# Designing a minibinder against a transthyretin/hydroxyisourate hydrolase domain

The target is a transthyretin/hydroxyisourate hydrolase domain-containing protein from Pseudomonadota: MAVVSSHALNAVDGSHAGGIAVRLINLDTGETLFDTTMDEGGRLVREIADPEPTARYEMVFETGDYWESRVAQTHGVRIMHEAVVRFTMPDPAGRYHVPLILSPHGLSLWCSTEHG

The starting design is a helical minibinder of 93 residues: GRAEIARFEREAEEVYDLARQIRRGGGMVTDEDIRRAMALMERLASLSPSAQQQYEAVVRLAKAFKNSPADDFAGFIFHQVDQVMRPAFLRDQ

The predicted pose of the binder on its target:
């Protein structure tokens, strides 16, 4: 079992960015592995049975909807409505953590790793 | 100058070492882990005005990691040093 996880934070106020719709897609087969929402703490943890080691996976966060409900924290015309990251899962028992920090006009997204 | 850059990198390495220590401990991040990491981050931030301006935002975000997996927090710390503090410091050089 591989584990895919994330944690979303709001850069305006430092809170957890909860309720964001998120899905994971195998781009090679077109299979949607999950299509769900991040919890109120902005967290996601999903087990993936037997991921294909060489497949390209895509995780999509619907960040535009998050900001539409928080107009007091935003200014100007927003043009970023999704955050998308593509990655591989070469270890079928691996842990793949993909956190993000959201601003109305920017985002920071990374994979947890050893510094280097 | 070169002395200031060397000092920054020594302080950054202490922050990285603490993040690795927290990750090796496993489990969930405590208030004490956050406090210790932010104390070292503050030392790093104090090395230049631009880095200092970033410190409050880093603290605000770091507090959200209470009870998060240690690996999650360590990755956040690596990211903040590399993508926030170092660029800010270098702008002042």
């Amino acid at each position: 079992m591989a584990v895919v996880s994330s944690h979303a934070l709001n850069a305006v106020d430092g809170s957890h960015a909860g309720g964001i719709a998120v899905r994971l897609i195998n781009l090679d087969t077109g299979e949607t592995l999950f299509d769900t929402t991040m919890d109120e703490g902005g967290r996601l943890v999903r087990e993936i049975a037997d991921p294909e080691p060489t497949a390209r996976y895509e995780m999509v966060f619907e960040t535009g909807d998050y900001w539409e409900s928080r107009v007091a924290q935003t200014h100007g015309v927003r043009i970023m409505h999704e955050a998308v990251v593509r990655f591989t899962m070469p270890d079928p028992a691996g842990r793949y953590h993909v956190p993000l920090i959201l601003s109305p006009h920017g985002l920071s997204l990374w994979c947890s790793t050893e510094h280097g | 100058g070169r002395a200031e850059i060397a000092r920054f990198e020594r302080e950054a390495e202490e922050v990285y070492d603490l993040a690795r220590q927290i990750r090796r401990g496993g489990g969930m991040v405590t208030d004490e882990d956050i406090r210790r990491a932010m104390a070292l981050m503050e030392r790093l931030a104090s090395l230049s005005p631009s880095a200092q301006q970033q410190y409050e935002a880093v603290v605000r975000l770091a507090k959200a990691f209470k009870n998060s997996p240690a690996d999650d927090f360590a990755g956040f710390i690596f990211h903040q040093v590399d993508q926030v503090m170092r660029p800010a410091f270098l702008r002042d050089q």

The site on the target combines strands and loops. The strands supply H7, L9, N10, R43, H97, I101, S103 and S108, while the loops supply A11 through H16, P99, W110 and S112 through H115. All structures and binding effects described here are computed predictions, and none has been measured. Each candidate is compared with the parent sequence, the best design up to that point.

1. In the S68L variant, the predicted interaction with the target is greatly strengthened. With serine at this binder loop position, the starting design cannot be placed reliably on the target. With leucine, a pose emerges in which L68 rests against the target's L9 and W110. A branched hydrocarbon can cover these nonpolar side chains as a small hydroxyl-bearing residue cannot, which probably gives the binder an anchor. This candidate becomes the parent sequence.

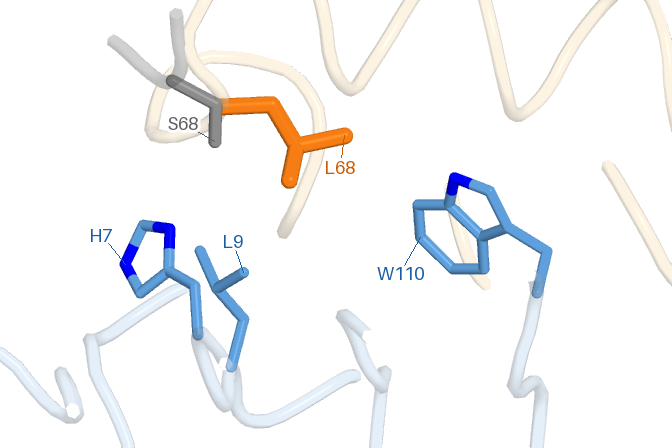
S68L near target H7, L9 and W110, with the old binder laid onto the new pose, the old side chain gray, the new one orange and target residues blue. These views use one predicted model apiece and draw its polar contacts as dashes; the text counts only contacts that most of the models share.

2. By the model's reckoning, the Q80Y variant is a weaker binder than the parent sequence. Q80, in the binder's fourth helix, only grazes the target's S108, and tyrosine finds no lasting contact at all. So faint a contact hardly explains the loss, though the rigid ring may fit less easily than flexible glutamine. Q80 stays.

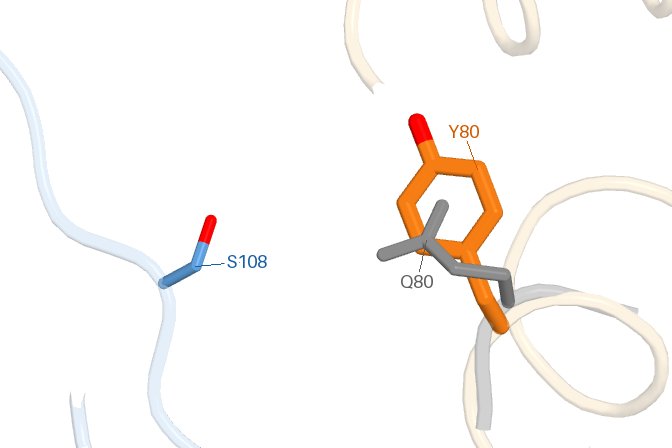
Q80Y beside target S108.

3. The K63P variant should bind the target far less tightly than the parent sequence. K63, in the binder's third helix, hydrogen-bonds to the backbone of target V12 and lies against D13. With proline there, the binder has no dependable pose. Proline lacks the amide hydrogen that a helix uses and restricts the backbone, so it probably distorts the helix as well as removing the lysine's contacts. The substitution is dropped.

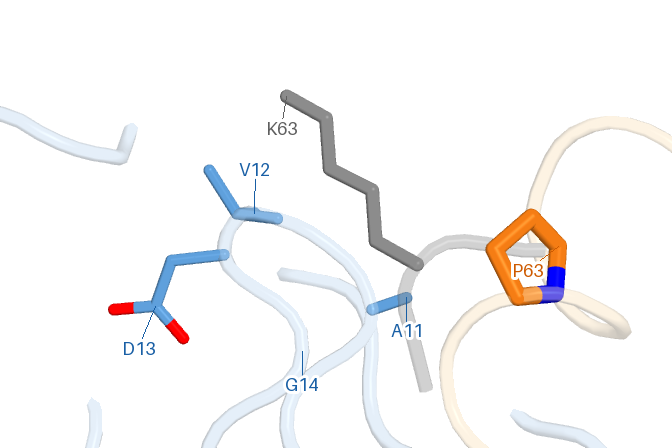
K63P, with the variant laid onto the earlier design's pose, near target A11, V12, D13 and G14.

4. In the R20H variant, the modelled interaction with the target is preserved. R20, in the binder's first helix, just brushes target H115. Histidine instead sits against target E114, and the binder's R23 gains a salt bridge to that same glutamate. These new contacts bring no clear benefit, perhaps because water competes well for charged groups on a loop. The parent sequence is unchanged.

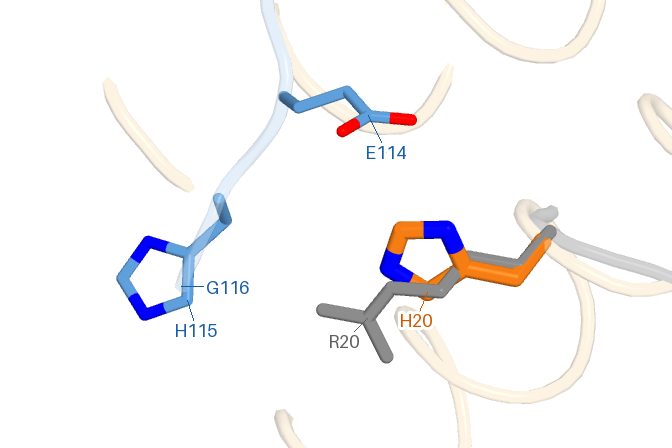
R20H with target E114, H115 and G116.

5. By the model's reckoning, the P69E variant is a stronger binder than the parent sequence. P69, next to L68 in the binder's loop, makes only glancing contact with target H7. Glutamate forms a salt bridge with target R43, and elsewhere the binder's F78 comes to rest against target E114. The charge pair is the likeliest source of the gain, although removing proline may also let the loop adjust. P69E joins S68L in the parent sequence.

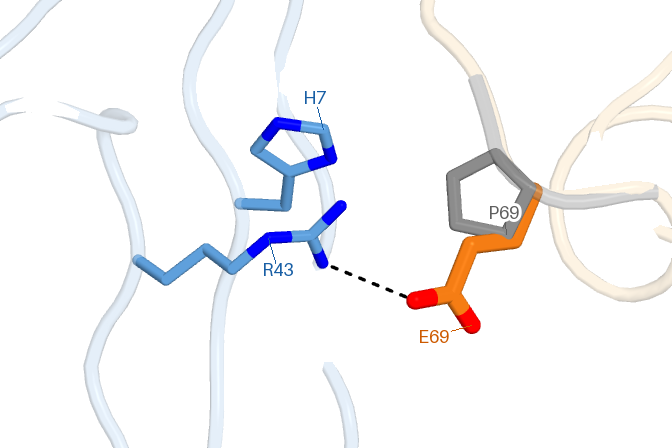
P69E with target H7 and R43.

6. The G1S variant should bind the target about as well as the parent sequence. Neither glycine nor serine at the binder's amino terminus holds any contact with the target, so the added hydroxyl appears to have nothing to engage. G1 is retained.

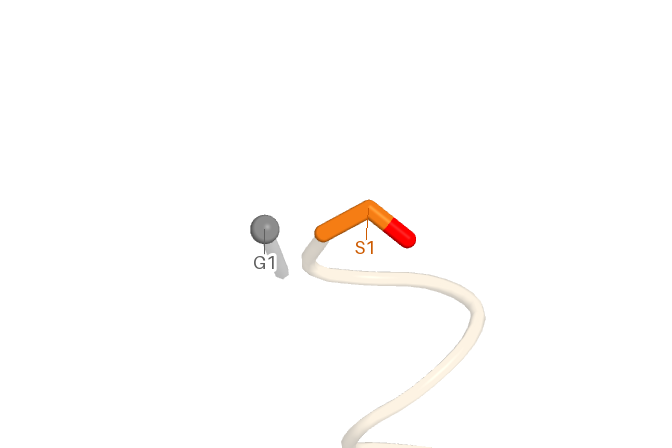
G1S, with no target residue close enough to be drawn.

7. In the R20T variant, the computed interaction is essentially preserved. The shorter threonine gives up arginine's light touch on target H115, and the binder's F78 no longer meets target E114. That F78 contact arrived with P69E, and losing it at no clear cost suggests it was not the main reason for that gain. The parent sequence stands.

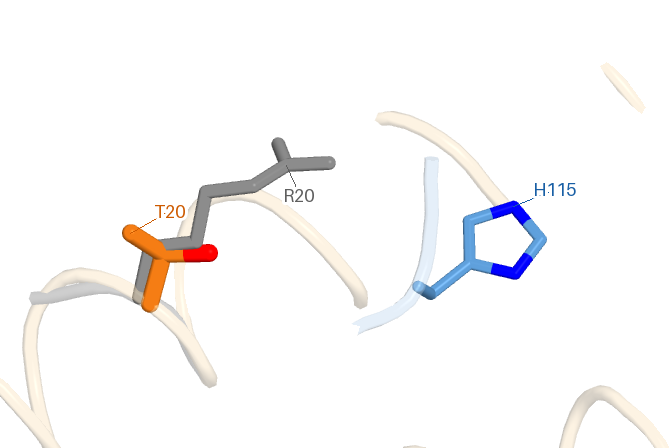
R20T near target H115.

8. By the model's reckoning, the R60L variant is a weaker binder than the parent sequence. At this position in the binder's third helix, arginine and leucine both merely skim target A11, so the contacts do not explain the result. One possibility is that the positive charge helps at a distance. R60 is kept.

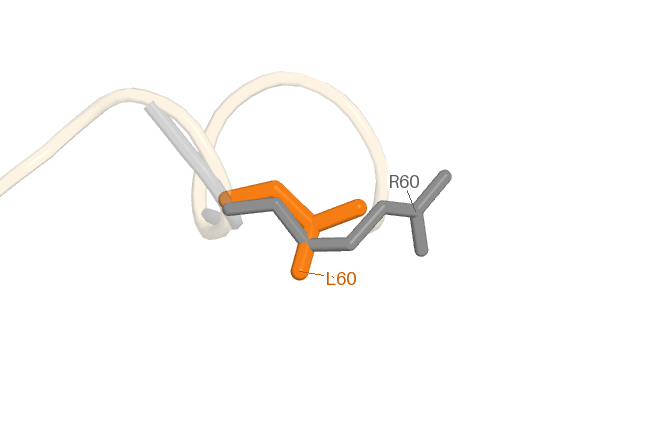
R60L, with no target residue near enough to appear.

9. The F78R variant should bind about as tightly as the parent sequence. F78, in the binder's fourth helix, lies along target T113, E114 and H115. Arginine keeps the latter two contacts and adds a hydrogen bond to the H115 backbone. Meanwhile, binder Y16 loses its hydrogen bond and packing with H115, and binder L61 parts from target S108. The gains and losses may cancel, and the substitution is not carried forward.

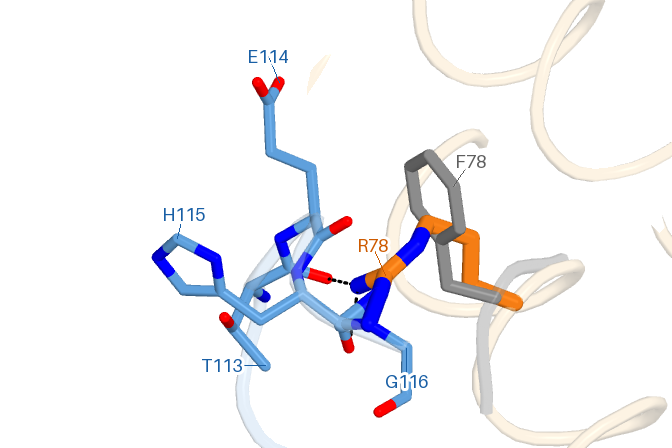
F78R alongside target T113, E114, H115 and G116.

10. In the L61Y variant, the predicted interaction is preserved. L61, in the binder's third helix, nestles against target I101 and S108. Tyrosine keeps both contacts, reaches target A11 and L107, and hydrogen-bonds to the L107 backbone. There seems to be room for a ring here, but the cost of stripping water from its hydroxyl may offset the extra contacts. The parent sequence keeps leucine.

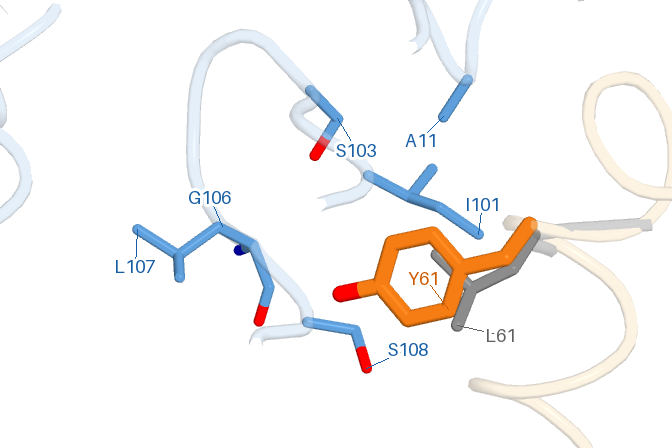
L61Y among target A11, I101, S103, G106, L107 and S108.

11. By the model's reckoning, the R20S variant is as good a binder as the parent sequence. Serine lacks arginine's marginal contact with target H115, and the hydrogen bond from binder Y16 to H115 also disappears. Neither seems essential, and the parent sequence remains as it is.

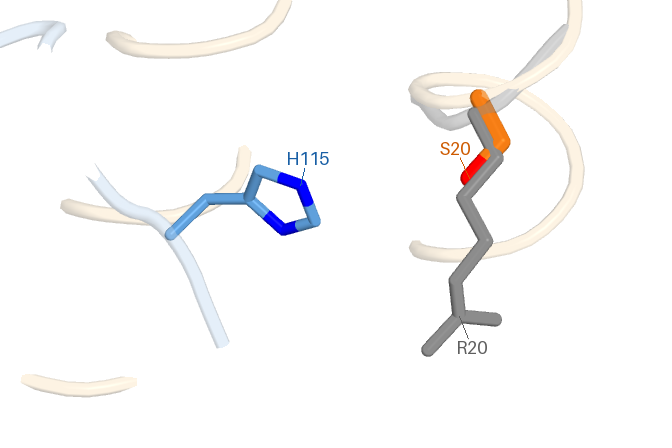
R20S near target H115.

12. The R86A variant should bind the target as well as the parent sequence. R86, in the binder's fourth helix, scarcely reaches target H115, and alanine makes no stable contact. Binder Y16 and D82 both lose their hydrogen bonds to H115, which suggests that polar contacts with this histidine contribute little. The substitution is not adopted.

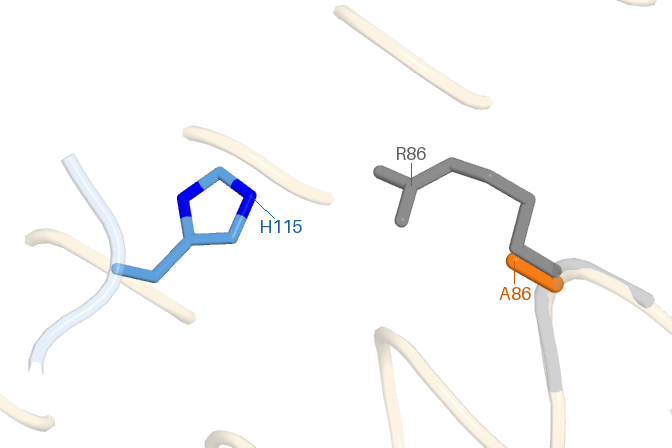
R86A near target H115.

13. In the K63E variant, the modelled interaction with the target is weakened. Glutamate still lies against target D13 and also meets G14, but lysine's hydrogen bond to the V12 backbone is gone, and binder A64 loses contact with target L9. A carboxylate cannot replace lysine as a hydrogen-bond donor, and it may be repelled by D13. Together with K63P, this suggests that the lysine side chain matters in its own right. K63 stays.

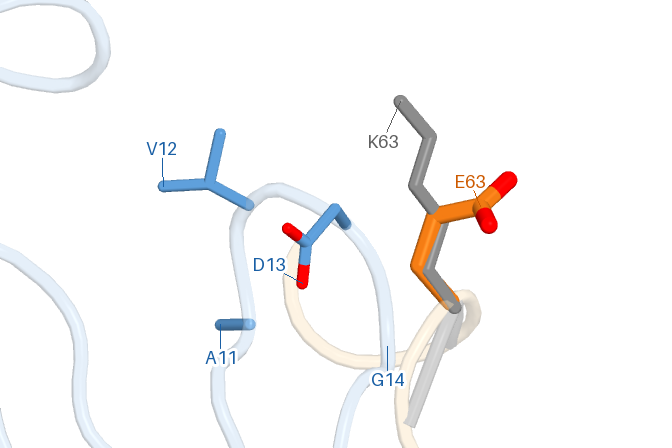
K63E beside target A11, V12, D13 and G14.

14. By the model's reckoning, the R20D variant is about as good a binder as the parent sequence. Aspartate, like arginine, only grazes target H115. Binder E69 gains packing against target R43, while binder Y16 loses its hold on H115 and binder L61 leaves target S108. Since even a charge reversal is tolerated, position 20 appears to matter little to the interface. The parent sequence is unchanged.

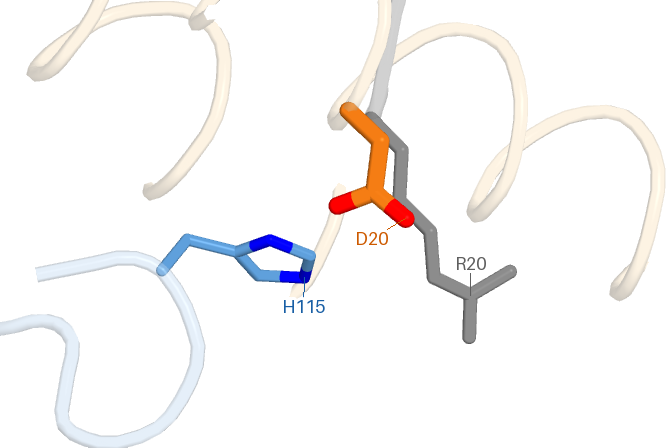
R20D near target H115.

15. The H79D variant should bind the target less tightly than the parent sequence. H79, in the binder's fourth helix, leans on target W110, whereas aspartate has no lasting partner. The contacts of binder L61 with target S108 and binder F78 with target E114 also vanish, as does the hydrogen bond from binder Y16 to target H115. Other candidates lose each of these without clear cost, so the likelier cause is trading a ring for a short, charged group beside W110. H79 is retained.

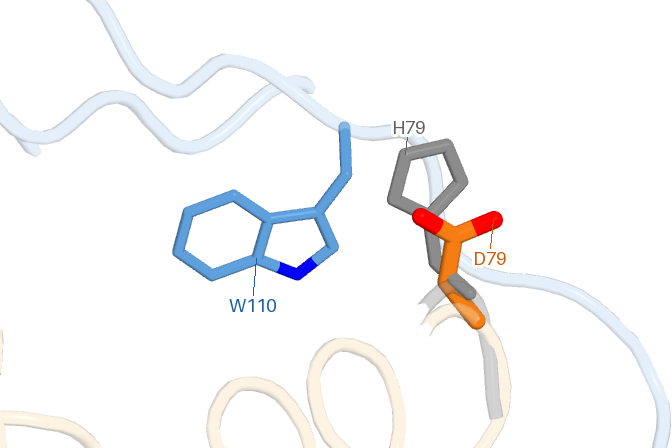
H79D beside target W110.

16. In the F76I variant, the predicted interaction is greatly weakened. Both phenylalanine and isoleucine contact target W110 from the binder's fourth helix, so the contacts alone do not account for the drop. A flat aromatic ring probably fits the tryptophan better, and isoleucine, which branches close to the backbone, may sit less comfortably in the helix. F76 stays.

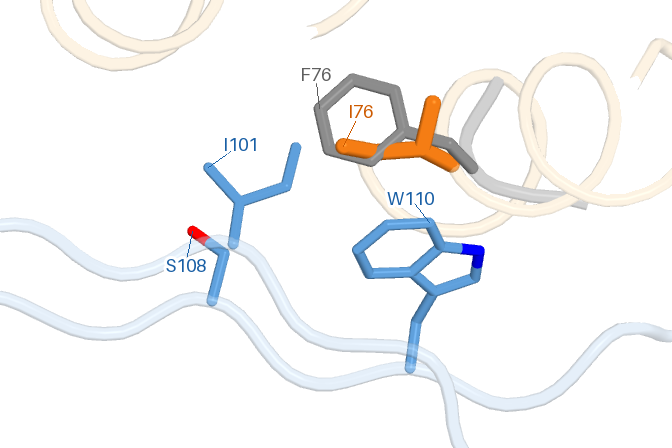
F76I with target I101, S108 and W110.

17. By the model's reckoning, the D82E variant is as good a binder as the parent sequence. D82, in the binder's fourth helix, touches target H115 and hydrogen-bonds to it. The longer glutamate keeps the charge but only brushes target E114 and H115, again suggesting that a hydrogen bond here is dispensable. The substitution is not carried forward.

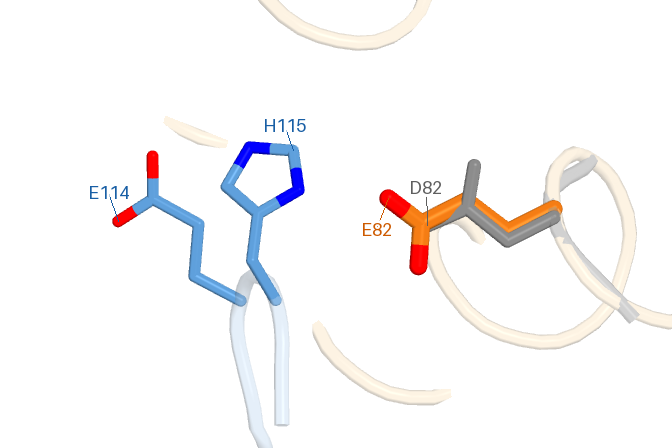
D82E with target E114 and H115.

The best design overall is candidate 5, which carries S68L and P69E. It has a confidently modelled interface and is predicted to bind far better than the starting design.

Its sequence is: GRAEIARFEREAEEVYDLARQIRRGGGMVTDEDIRRAMALMERLASLSPSAQQQYEAVVRLAKAFKNLEADDFAGFIFHQVDQVMRPAFLRDQ

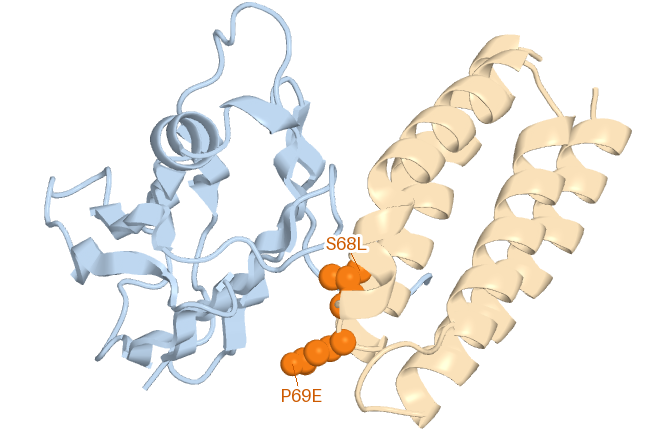
The whole final complex, with the target pale blue, the binder pale orange and the side chains that differ from the start shown as orange spheres.

The predictions favor a binder that covers the target's nonpolar L9, I101 and W110. On the binder, that means a hydrophobic leucine at 68, an aromatic ring at 76 and histidine in preference to aspartate at 79. Position 61 accepts leucine or tyrosine, and A64 and F65 complete the packing in the model. Around this patch, the predictions favor glutamate at binder position 69 to pair with target R43, and lysine at 63 to hydrogen-bond to the target's V12 backbone. Binder N67 also hydrogen-bonds to target G14, and binder D72 to target H97 and W110, though no candidate tests positions 64, 65, 67 or 72.

The binder substitutions tried at 1, 20, 78, 82 and 86 make little predicted difference, so contacts around target E114 and H115 look negotiable. The changes the predictions most disfavor are proline at binder position 63 and isoleucine at 76, followed by acidic residues at 63 or 79, leucine at 60 and tyrosine at 80.